Minibinder design against Solirubrobacter CopC

The target was the methionine-rich copper-binding protein CopC from Solirubrobacter, or possibly one domain of it. The site consisted mostly of loops, with a few strand residues alongside. All structures and effects on binding described here were computed predictions, and none was measured.

Target sequence: MRKQVTTALAATAAVSAIVTATAFAHTEVKSTYPSKNQSVSKKLSKVTVTFSGQIRSGTIKVTGPSGTISSGKGGRDPRDVKRIAVPIKSSKKAGTYTAKWTMKAADGHTQSGTFKFKIK

Starting binder, 67 residues: DEEDELKDLINEYIFEVYAKYYKQGLTDDEIADKFAKAMAKKIGDEKKEKRIRRLFLELVKEYFSGQ

The predicted pose of the binder on its target:
Amino acid sequence: MRKQVTTALAATAAVSAIVTATAFAHTEVKSTYPSKNQSVSKKLSKVTVTFSGQIRSGTIKVTGPSGTISSGKGGRDPRDVKRIAVPIKSSKKAGTYTAKWTMKAADGHTQSGTFKFKIK
Amino acid sequence: DEEDELKDLINEYIFEVYAKYYKQGLTDDEIADKFAKAMAKKIGDEKKEKRIRRLFLELVKEYFSGQ
Repeated sequence: MRKQVTTALAATAAVSAIVTATAFAHTEVKSTYPSKNQSVSKKLSKVTVTFSGQIRSGTIKVTGPSGTISSGKGGRDPRDVKRIAVPIKSSKKAGTYTAKWTMKAADGHTQSGTFKFKIK
Repeated sequence: DEEDELKDLINEYIFEVYAKYYKQGLTDDEIADKFAKAMAKKIGDEKKEKRIRRLFLELVKEYFSGQ
């Protein structure tokens, strides 16, 4: 029966596992650049999405008054496992743009979302 | 404006190519050499190889969180 009390130390490890699992299972957008509804200059060179946890991959497509202004599909920064980015074309019109992103989390589940910003 | 157009071309491939070779352990300079040679040939203007290499390295610094 004393081994059941020692199992309480394994419950401490289970608590640690729960915290770890909760952190990985709760991957959400932490920030974007540009920020939601931010007005930025035509010098904008990239759009990014930073997540609360590690991701495997992702893409970003940016569209607006001039059509698609993202160059390629972008991807995860190989040096920052929480961030995806896409380059932005140099020629673009002022207006409201929509960034549509996709992401595969570390656990293999996919998410997608959008946000808007302005180029002045 | 020619430099902006060249950057737009580089940007179409930079994430895929950099990530591929980075995982293989190549340095930024080695990746830039490979990219610039291939891109200059692809556009049919091998005289631009050195410029493509320089722009590629500038964009790597801009896009990837160096440690």

In the starting model, binder helix 1 ran along the site, from D4 and D8 at target K89 and S90, through F15 on a glycine-rich patch, to Y18 and Y22 at target P78 and R79. Binder D28, in helix 2, formed a salt bridge with target R79. The end of binder helix 3 and the following loop met target S45, K46, D77, P78, R83 and P87. Each variant was compared with the current lead, the best design up to that point. Substitutions always refer to the binder.

For the M39F variant, the interface was predicted to bind better, and it became the current lead. Neither side chain at this helix 2 position made lasting contact with the target, so the contacts did not explain the gain. The aromatic ring may have improved packing within the binder.

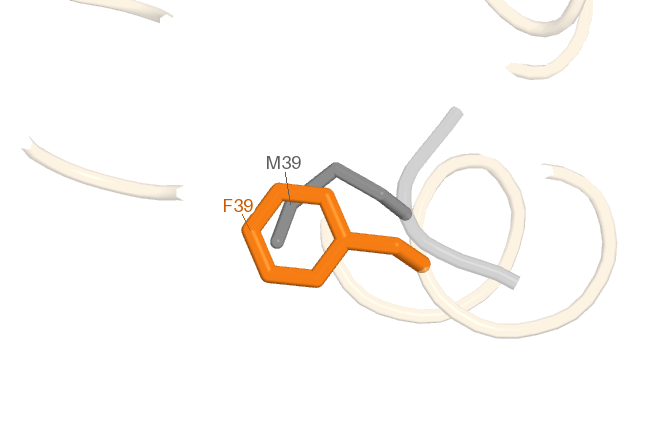
M39F, with no target residue near enough to draw; close-ups show old side chains in gray, new ones in orange and target residues in blue. Throughout, dashed lines are the polar contacts of just the one model drawn; some don't hold up in repeat predictions, and the text doesn't count them.

As for D8F, N11Q and F15T together, the binder ended up with far worse predicted binding and could not be placed reliably on the target. In the current lead, D8 had hydrogen bonded to target S90, N11 had rested against P87, and F15 had covered G74, G75, A85 and P87. The variant gave up both a carboxylate and a broad aromatic face in helix 1, but their separate effects were unknown.

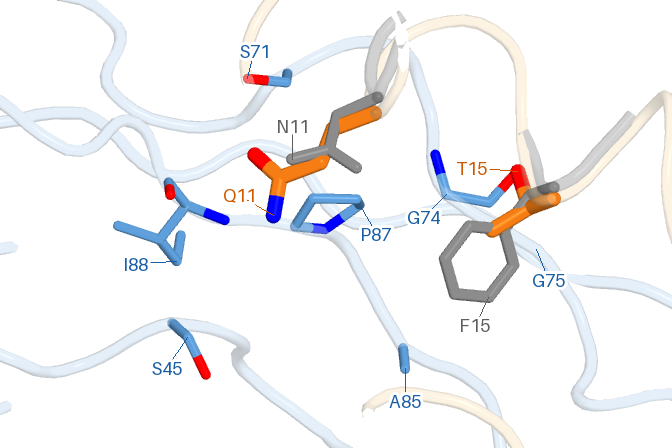
F15T and N11Q laid onto the earlier design's pose, near target S71, G74, G75, A85 and P87.

Put simply, N11Q with G66E and Q67V made the binder stick less tightly in the model. Q11 stayed against target P87 and added a hydrogen bond to S71. In the binder's tail, E66 only grazed target R79, as the glycine had, while V67 traded faint contacts with D80 and R83 for packing against R79. The added contacts did not explain the decline.

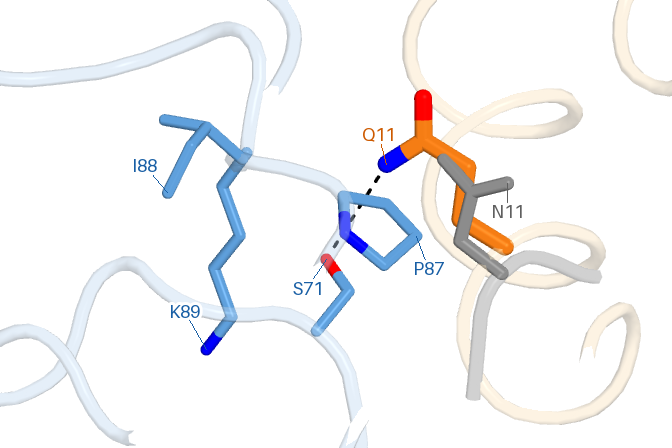
N11Q with target S71, P87, I88 and K89.

With E12T in place, the target was predicted to be engaged about as well as by the current lead, and the substitution was not kept. Both side chains merely brushed target S71 and G72, suggesting that the charge at this helix 1 position mattered little.

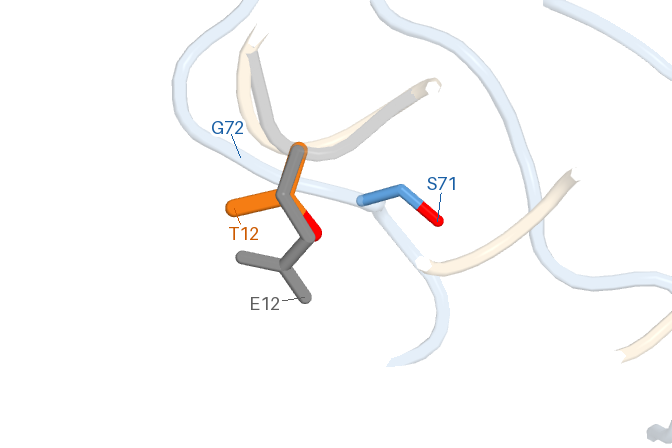
E12T with target S71 and G72.

For the D8Q variant, the modelled interface bound far worse. Q8 still hydrogen bonded to target S90, but lost the aspartate's bond to the S90 backbone and its packing against K89. Binder D4 also lost contact with S90. A short, negatively charged side chain probably suited the backbone and the nearby lysine better than a longer, neutral amide.

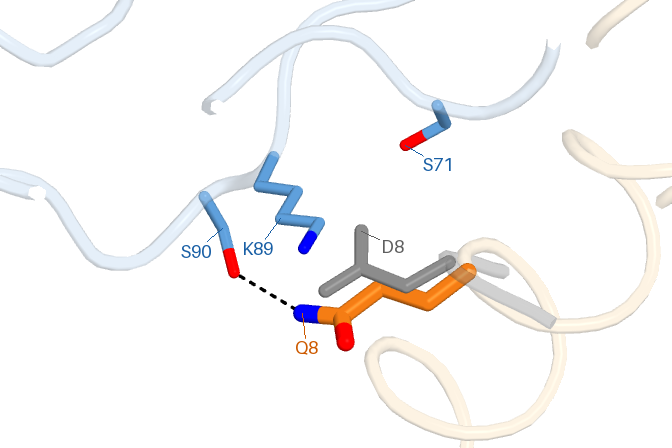
D8Q with target S71, K89 and S90.

As for D8F, F15L and Q67N together, predicted binding ended up far worse, with no dependable arrangement of the complex. Phenylalanine could not reproduce the hydrogen bonds from D8 to target S90, and leucine lacked the flat face that F15 had laid over G74 and G75. Q67 had hardly reached the target, so the helix 1 substitutions were the likelier causes.

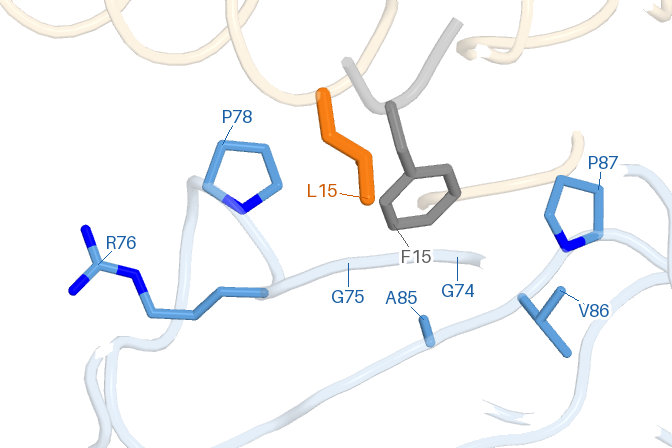
F15L with target G74, G75, A85 and P87.

The combination of D8E, F15L and Y18M made the binder stick far less tightly in the prediction, and its position on the target became uncertain. E8 preserved the charge but lengthened the side chain. The other substitutions removed aromatic rings, including that of Y18, which had leaned on target P78 and hydrogen bonded to R79. No single substitution could be blamed.

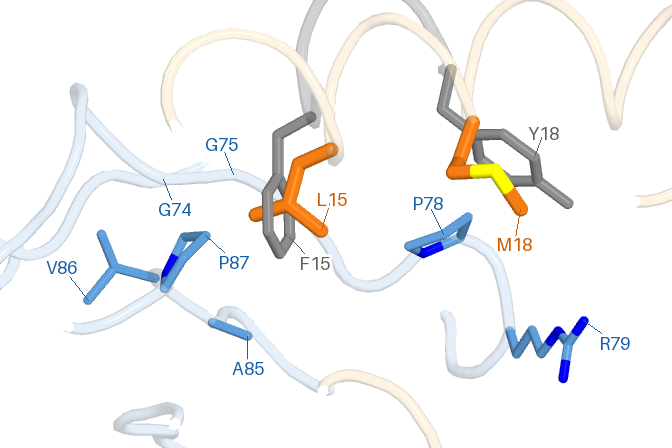
F15L and Y18M with target G74, G75, P78, R79, A85 and P87.

With F64V in place, the target was expected to be engaged worse than by the current lead. F64, in the loop after helix 3, had lain against target D77 and P78 and made a backbone hydrogen bond to R79. Valine touched P78 and R79 but lost that bond and the D77 contact, perhaps because it covered less surface. Binder Y63 gained contacts with target S45, while binder D8 lost its bond to the S90 backbone.

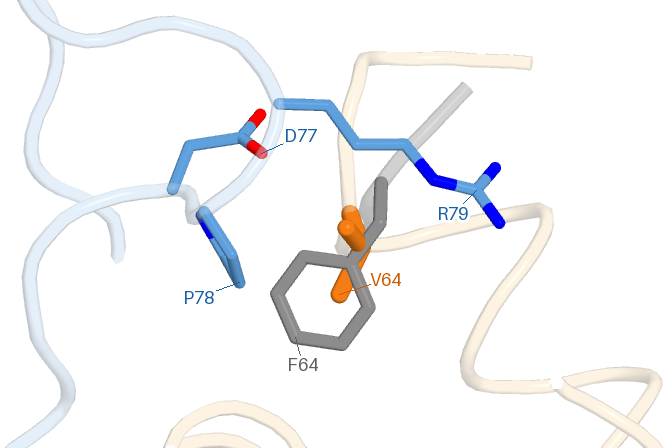
F64V with target D77, P78 and R79.

For the Y18R variant, the interface was computed to bind worse. Arginine formed a salt bridge with target D77, but gave up the tyrosine's packing on P78 and hydrogen bond to R79. It also brought a positive charge close to R79, and that repulsion and the lost contacts plausibly outweighed the new ion pair.

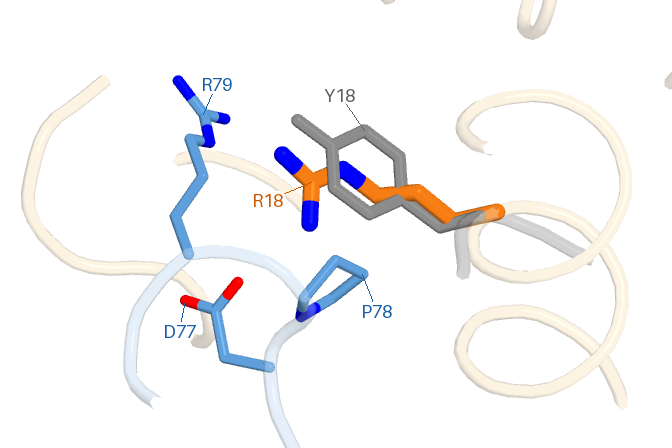
Y18R with target D77, P78 and R79.

As for L57I, the binder was predicted to bind about as well as before, and leucine was retained. This helix 3 position had no persistent target contact with either of these similar hydrophobic side chains.

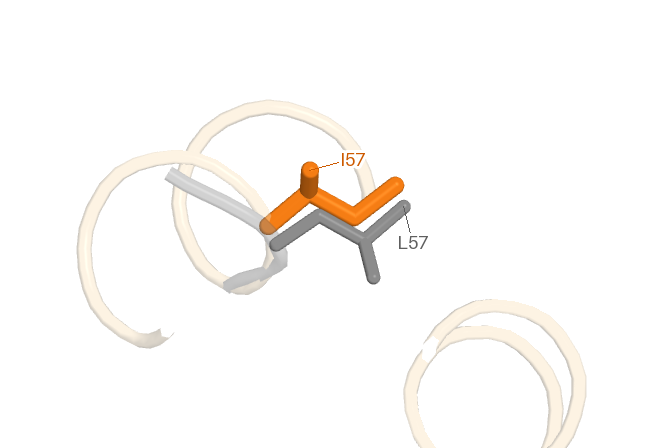
L57I, with no target residue near enough to draw.

Together, E12T, E16P and D29E made the binder stick more tightly in the model, and all were carried into the current lead. T12 skimmed target S71 and G72, as glutamate had, while position 16 in helix 1 and position 29 in helix 2 still had no regular target contact. E12T alone had been neutral, which pointed to the other substitutions or the combination. Proline can bend a helix, but the contacts left the gain unexplained.

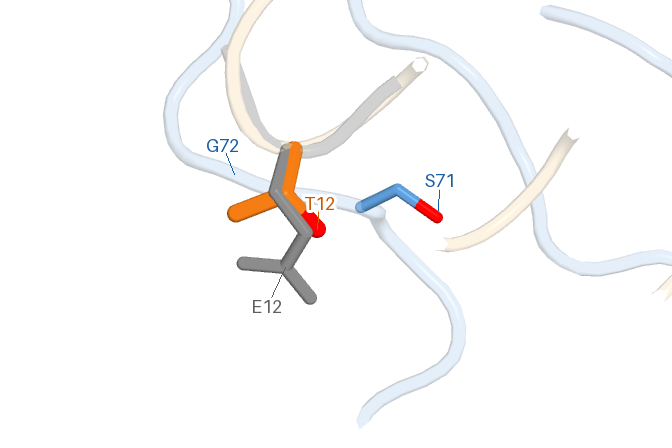
E12T with target S71 and G72.

With T12Y in place, predicted engagement of the target was worse than with the current lead. Tyrosine pressed against target G72, where threonine had only brushed S71 and G72. Since glutamate and threonine had performed alike, this edge of the site may simply have suited a bulky ring poorly.

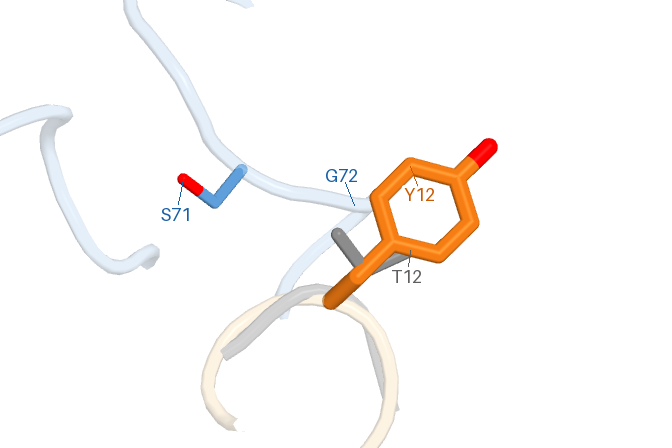
T12Y with target S71 and G72.

For the variant with D8R, D28E and E62D, the interface was predicted to bind far worse, and no trustworthy placement emerged. D8R put a positive charge where aspartate had sat against target K89. D28E lengthened the salt bridge partner of target R79, and E62D shortened a residue that had hydrogen bonded to S45 and, through its backbone, K46. The charge reversal was a plausible cause but was not tested alone.

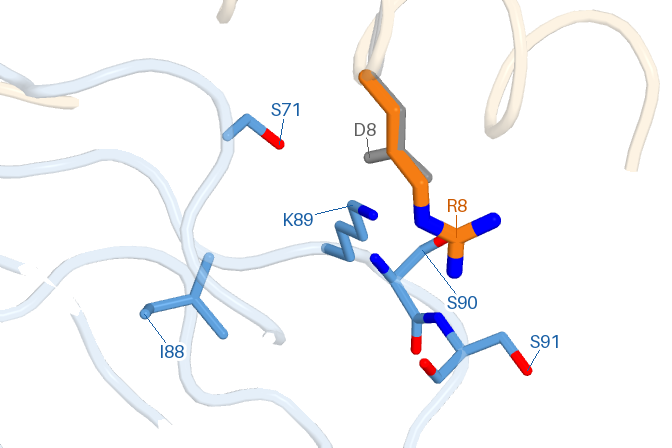
D8R laid onto the earlier design's pose, near target I88, K89 and S90.

As for A19V, the binder ended up with worse predicted binding. Alanine in helix 1 had scarcely reached target P78, whereas valine packed against it. The branched side chain may have crowded a proline already contacted by binder Y18, Y22 and F64, and valine also favors helices less than alanine does.

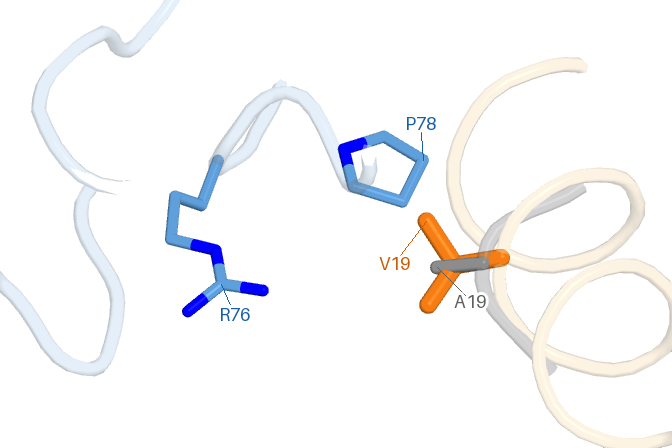
A19V with target R76 and P78.

Put simply, Y63N made the binder stick more tightly in the prediction, and this variant became the current lead. At the end of helix 3, asparagine kept the tyrosine's contact with target P87 but not with K46, and binder E62 lost its hydrogen bond to S45. These losses did not explain the improvement, though a smaller polar residue may have fitted more easily.

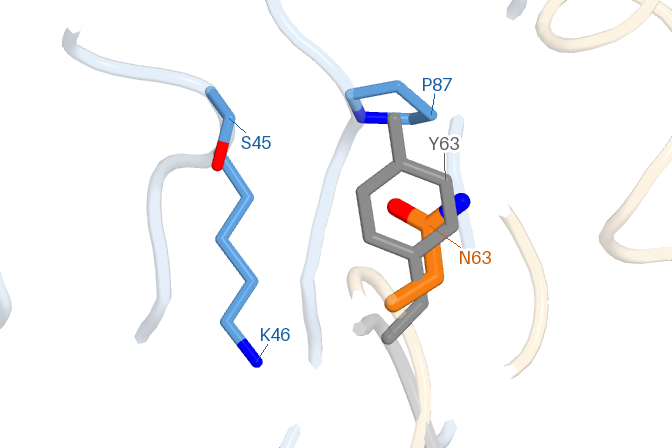
Y63N with target S45, K46 and P87.

With N11Y in place, the target was predicted to be engaged far worse than by the current lead, and the model found no reliable binding position. N11 had fitted against target P87, which binder F15 and N63 also touched. There was probably too little room for another ring.

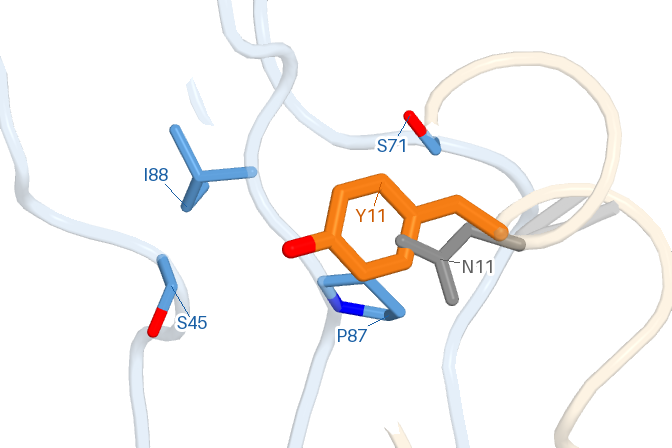
N11Y with target S45, S71, P87 and I88.

For the F64L variant, the modelled interface bound worse. Leucine kept the contact with target P78 but lost D77. Binder Y18 and Y22 both lost contacts with target R79, although binder T12 settled closer to S71 and G72. As with valine, a smaller aliphatic side chain seemed unable to replace the ring.

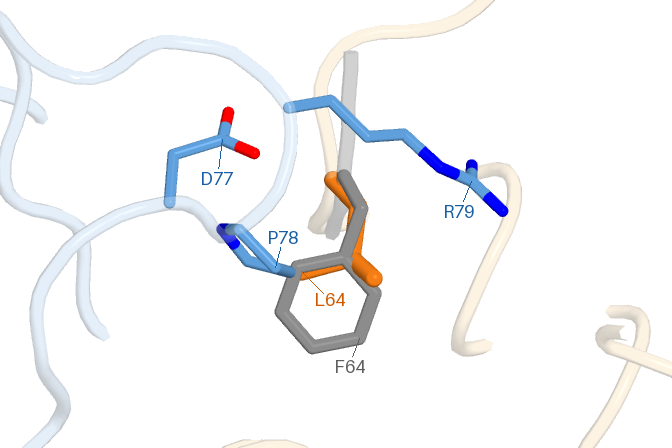
F64L with target D77, P78 and R79.

The best design overall was the Y63N variant, which also carried M39F, E12T, E16P and D29E. It was predicted to bind far better than the starting binder, and its interface was modelled with confidence.

Final sequence: DEEDELKDLINTYIFPVYAKYYKQGLTDEEIADKFAKAFAKKIGDEKKEKRIRRLFLELVKENFSGQ

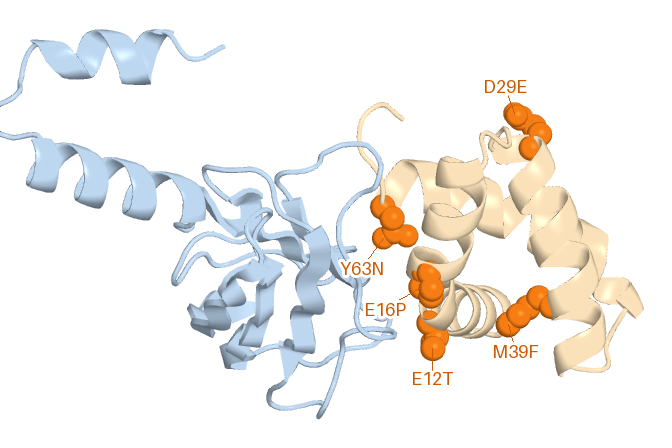
The final complex, with the target in pale blue, the binder in pale orange and side chains that differ from the start as orange spheres.

The predictions favored a binder with aspartate at position 8, beside target K89 and the S90 backbone, and aromatic rings at Y18 and F64 around target P78. Binder F15 covered target G74, G75, A85 and P87, and every variant replacing it fared far worse, though all of those also changed D8. Target R79 was met by the hydrogen bond from binder Y18, packing from Y22 and the salt bridge from D28, while binder S65 hydrogen bonded to target D77 and R83. Y22, D28 and S65 were never tested individually.

Around these positions, the predictions favored modest side chains: asparagine at binder positions 11 and 63, threonine at 12 and alanine at 19. They argued against added bulk at 11, 12 or 19, loss of the aspartate at 8, a positive charge near target R79, and valine or leucine in place of F64. Extra contacts did not reliably help, and the predicted gains came from positions away from the interface or from trimming a side chain within it.